Researcher: How does a binder grip a surface where oily side chains lie among acidic groups and exposed backbone? That is the problem at this site on the sporulation and cell division protein SsgA.

The target sequence: MHRDHSPLRARSAPELVPSLLLDIDQLLDEFTRLPMRARFRFDPDMAAVVTVEFLADRGPSLFWHIGRELLYRGVSSMSGSADVRMWPTLPSERPTSWLLLESEEVEALFELPTGPLTQWLDATYRIVPAEREMDGLDWDGFLRELLDDAPGTPSE

The starting nanobody: QVQLQESGGGLVQAGGSLRLSCAASGRTLSNYIMAWFRQTPGKEREFVAAIISTSGRTLYADSVKGRLTISRGNAKNTVSLQMNVLKPDDTAVYYCAAKVWEGGDAYNYWGQGTQVTVSS

Modeller: The structures and binding outcomes are all predictions, with no measured affinities behind them. Numbering runs sequentially along each chain, without an antibody scheme, and residues are the binder's unless I say target.

Initially, F47, A50 and L59 meet target W139, while F37 and W110 cover target L143 and L146. In CDR3, W101 lies against target M46, V49 and H65, and G103 and G104 pair with the target's backbone.

Researcher: Is the variant with A50V and K99Y predicted to bind better?

Modeller: No, worse. A50 in CDR2 rests against target W139, and K99 in CDR3 against target F142. The variant cannot be placed reliably. Added bulk may crowd those rings, but neither replacement is isolated.

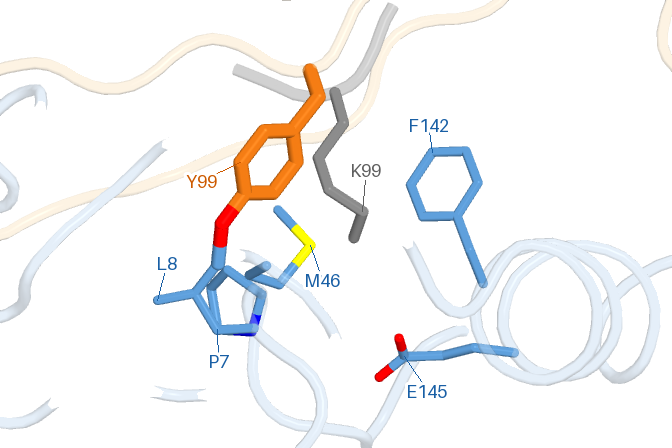
K99Y near target M46, F142 and E145, with the old side chain gray, the new one orange and target residues blue. Throughout, dashed lines are the polar contacts of just the one model drawn; only those that persist from model to model count as bonds in the text.

Researcher: Could you say whether R57S is favourable?

Modeller: Yes, it is predicted favourable, and this becomes the working design. In CDR2, arginine presses against target A130 and hydrogen-bonds to its backbone. Serine keeps the bond without the packing, suggesting that a short donor is enough.

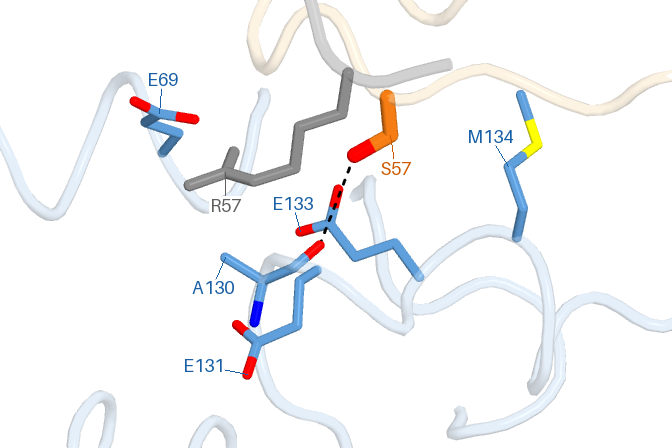
R57S beside target A130, E131 and E133.

Researcher: Does S55F with L59I cost us anything?

Modeller: Yes, a great deal of predicted binding. In CDR2, S55 hydrogen-bonds to target E133, and L59 contacts target M134 and W139. The variant has no dependable binding arrangement. Phenylalanine cannot make serine's bond, though isoleucine's different branching may also matter.

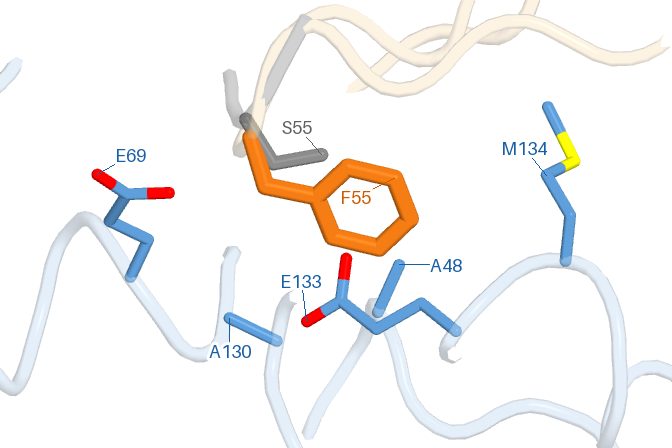
S55F laid onto the earlier design's pose, near target E69, E133 and M134.

Researcher: Is N31R predicted to be the better binder?

Modeller: No, far worse. N31 in CDR1 only grazes target H65, I66 and G67, and with arginine the complex becomes uncertain. Despite the target's acidity, a long cation may not fit here.

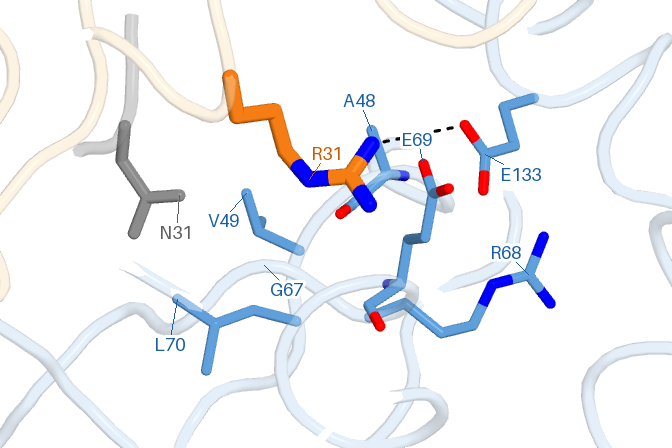
N31R near target V49, G67, R68 and E69.

Researcher: Is G104Y a favourable change?

Modeller: It is predicted neutral, so glycine stays. Tyrosine in this CDR3 position trades the backbone bond with target F63 for packing against it and a backbone hydrogen bond to target H65. Those changes may cancel.

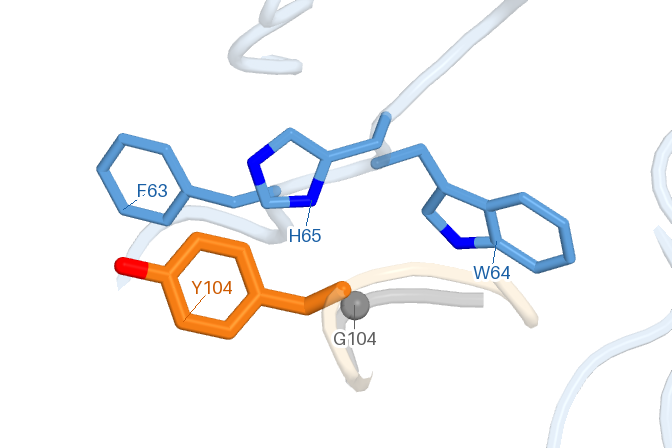
G104Y beside target F63, W64 and H65.

Researcher: Does S55I cost us binding?

Modeller: Yes, predicted binding falls, and no trustworthy pose emerges. Isoleucine lacks the hydroxyl that bonds to target E133. Like the phenylalanine variant, this suggests that position 55 suits a small polar residue.

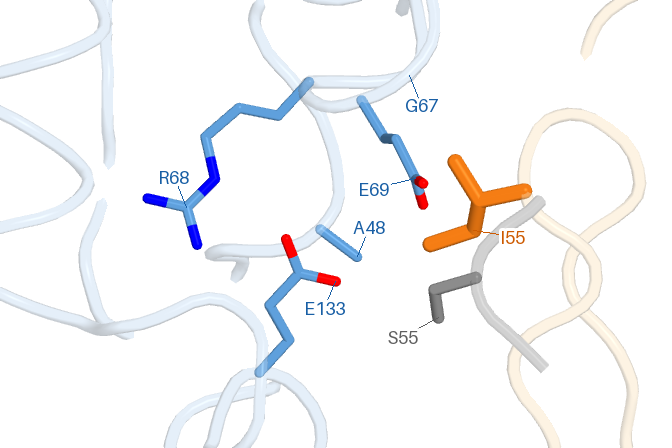
S55I near target A48, E69 and E133.

Researcher: Is the T58L variant predicted to bind better?

Modeller: No, worse. T58 in CDR2 only brushes target M134, and the variant's placement is unresolved. So light a contact doesn't explain the loss.

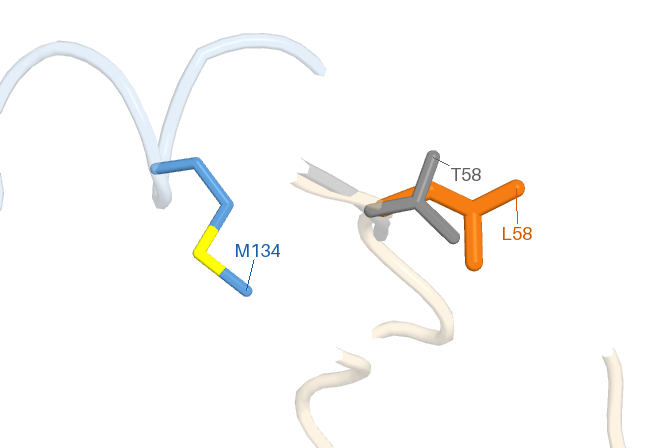
T58L laid onto the earlier design's pose, beside target M134.

Researcher: Would you call I33G favourable?

Modeller: No, it is computed to be strongly unfavourable. I33 in CDR1 sits against target F142, and the glycine variant has no reliable fit. Removing the side chain probably sacrifices hydrophobic contact and may loosen the loop.

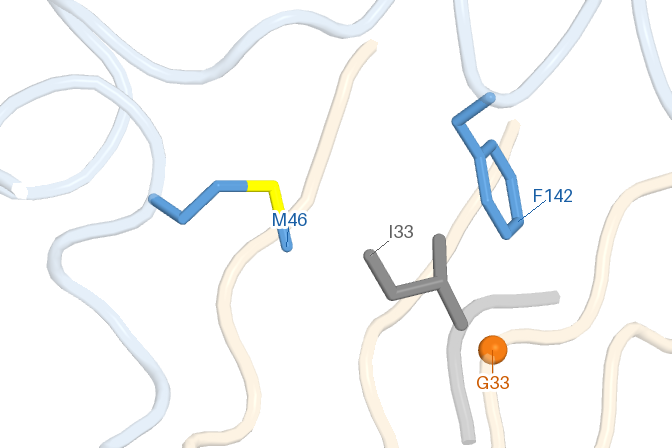
I33G near target M46 and F142.

Researcher: Do S30G and I33V together cost anything?

Modeller: No, predicted binding holds, but they aren't carried forward. Valine retains the contact with target F142. Position 30 in CDR1 loses its hydrogen bond to target D83 and merely skims target S81 and A82. Meanwhile E102 gains contact with target D83, possibly compensating.

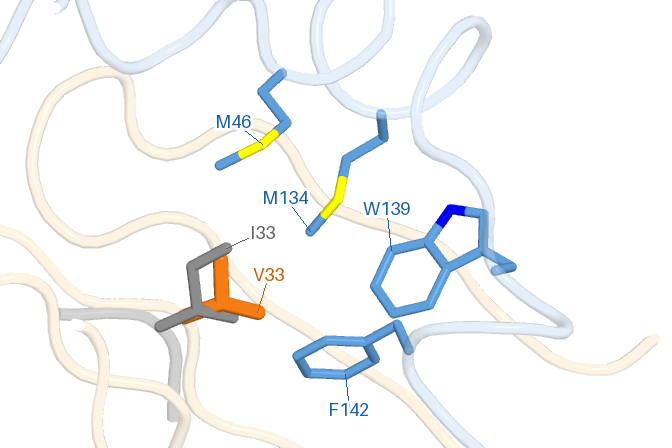
I33V among target M46, M134, W139 and F142.

Researcher: Is I52D with E102Y predicted to bind better?

Modeller: Yes, far better, and both enter the working design. In CDR3, E102 hardly reaches target D83, whereas tyrosine lies against target D83 and S103, plausibly adding contact while removing repulsion. In CDR2, position 52 exchanges contacts with target A48 and M134 for target E133, bringing two negative charges together, which hardly explains a gain.

Elsewhere, I33, S55 and S57 gain packing with target M134, E69 and E133, respectively. A97 loses contact with target L146, and N108 its hydrogen bond to target D149. Neither replacement can take the credit alone.

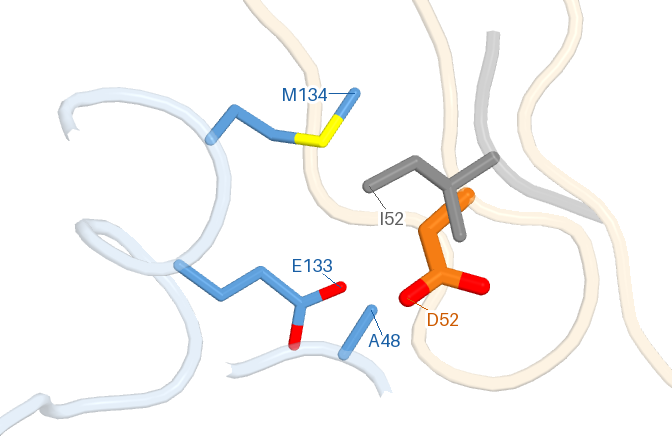
I52D beside target A48, E133 and M134.

Researcher: Is W101T with Y102D favourable?

Modeller: No, it is predicted highly unfavourable, with no credible pose. W101 covers target M46, V49 and H65, and Y102 meets target D83 and S103. Losing both rings probably strips away packing, and aspartate may repel target D83.

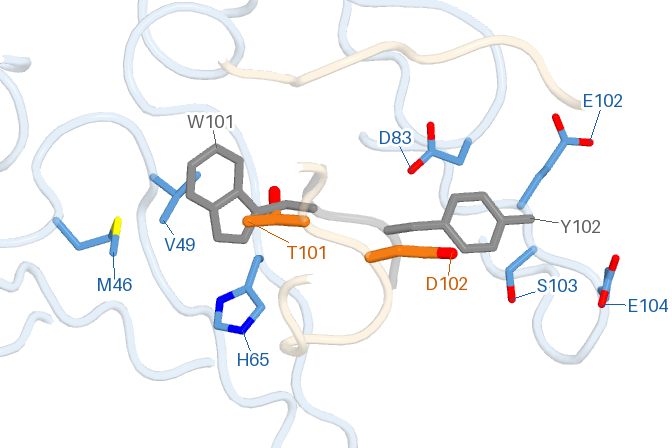
W101T and Y102D laid onto the earlier design's pose, near target V49, H65, D83 and S103.

Researcher: Does S57K with D105E cost us anything?

Modeller: Yes, the predicted loss is large. Lysine touches target A130 but loses serine's bond to that backbone and its contact with target E133. Position 105 in CDR3 stays in faint contact with target H65. That points toward lysine, without isolating it.

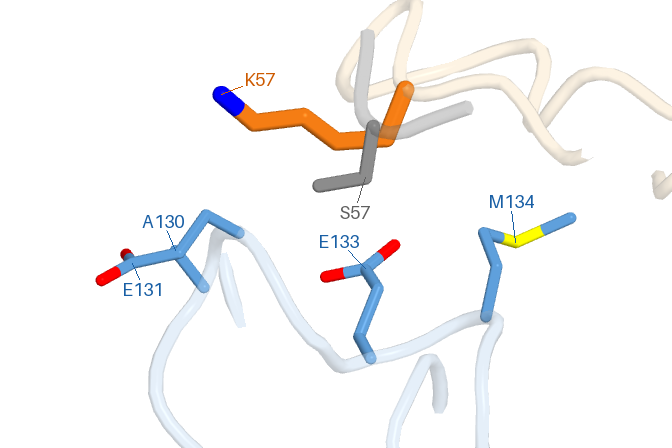
S57K beside target A130, E131 and E133.

Researcher: Is S30W predicted to be the better binder?

Modeller: No, far worse. S30 hydrogen-bonds to target D83 through both backbone and side chain, and the variant cannot be positioned with confidence. Since glycine is tolerated in an earlier pairing, bulk seems a likelier cause than the missing hydroxyl alone.

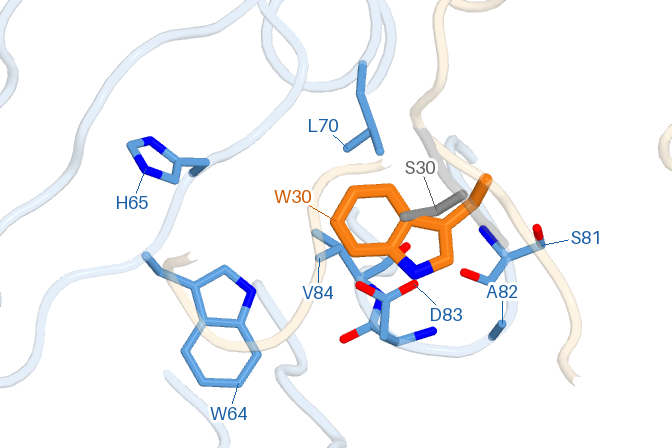
S30W laid onto the earlier design's pose, near target S81, A82 and D83.

Researcher: Could you say whether T28S with N31T is favourable?

Modeller: Yes, predicted favourable, and the working design takes both. In CDR1, serine preserves threonine's contact with target A82. N31's glancing contacts give way to T31 nestling against target G67 and hydrogen-bonding to its backbone. That bond may help, although the two replacements aren't separated.

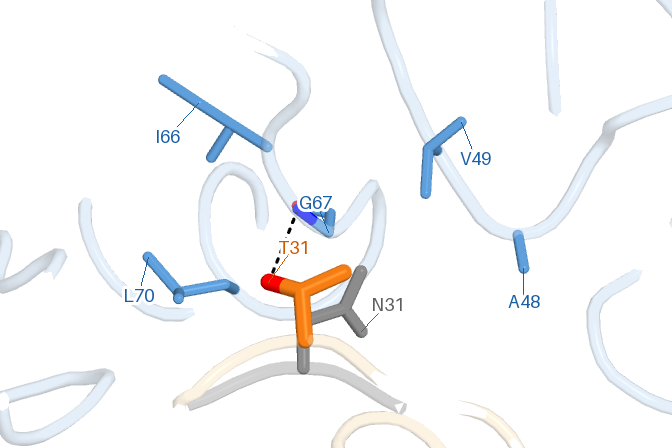
N31T near target V49, I66 and G67.

Researcher: Is there a cost to S28F with N108D?

Modeller: Yes, modelled binding drops sharply, leaving the pose uncertain. S28 adjoins target A82, while N108 in CDR3 lightly touches target E145 and L146. Phenylalanine might crowd the first spot, or aspartate might repel the acid at the second.

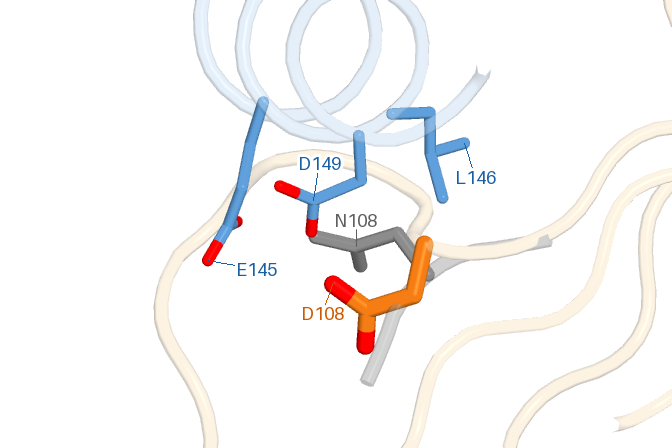
N108D laid onto the earlier design's pose, near target E145, L146 and D149.

Researcher: Is S30R with I33F predicted to bind better?

Modeller: No, far worse. S30 bonds to target D83, and I33 now leans on target M134. The variant's contacts cannot be assigned reliably, but either larger side chain could overfill its space.

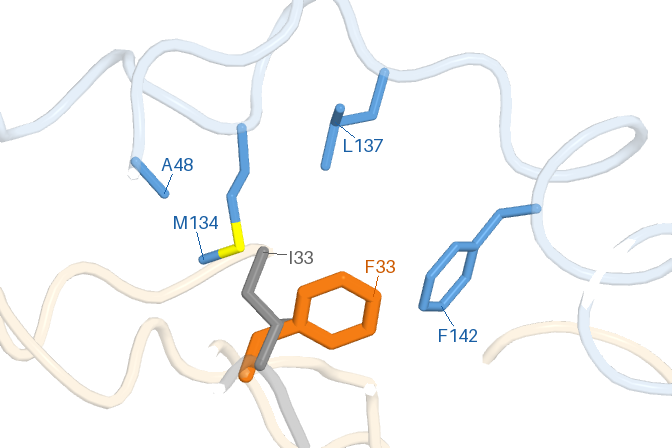
I33F laid onto the earlier design's pose, near target M134, L137 and F142.

Researcher: Which design is best overall?

Modeller: The one carrying T28S, N31T, I52D, R57S and E102Y. It is predicted to bind far better than the start, with a confidently modelled interface.

Its sequence: QVQLQESGGGLVQAGGSLRLSCAASGRSLSTYIMAWFRQTPGKEREFVAAIDSTSGSTLYADSVKGRLTISRGNAKNTVSLQMNVLKPDDTAVYYCAAKVWYGGDAYNYWGQGTQVTVSS

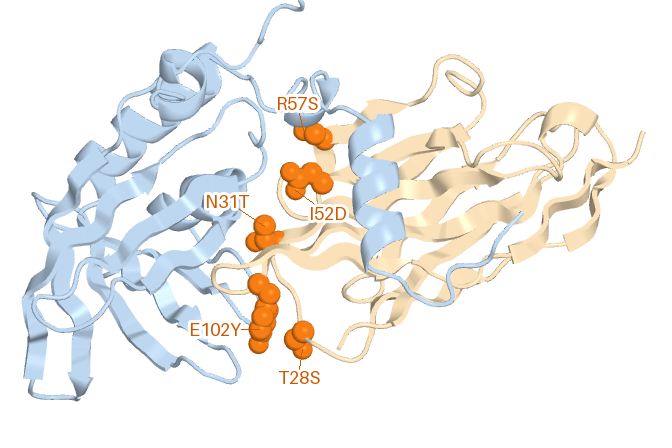
The final complex, with the target pale blue, the binder pale orange and side chains that differ from the start as orange spheres.

Researcher: What does this target want from a binder?

Modeller: The predictions favour hydrophobic cover bordered by small polar residues. I33 and L59 meet target M134, while F37, F47, A50 and W110 cover the target helix from W139 to L146. Position 33 appears to need a medium aliphatic side chain. In CDR3, the favoured design has aromatics at 101 and 102, followed by backbone pairing with target F63 and H65.

Serine or threonine suits positions 30, 31, 55 and 57, which hydrogen-bond to target D83, G67, E133 and A130, respectively. D52 is supported only alongside Y102.

The predictions argue against bulk at 30 and 31, hydrophobic residues at 55, leucine at 58 and glycine at 33. Acidic as the site is, they favour short hydrogen-bond donors over long cations at 31 and 57.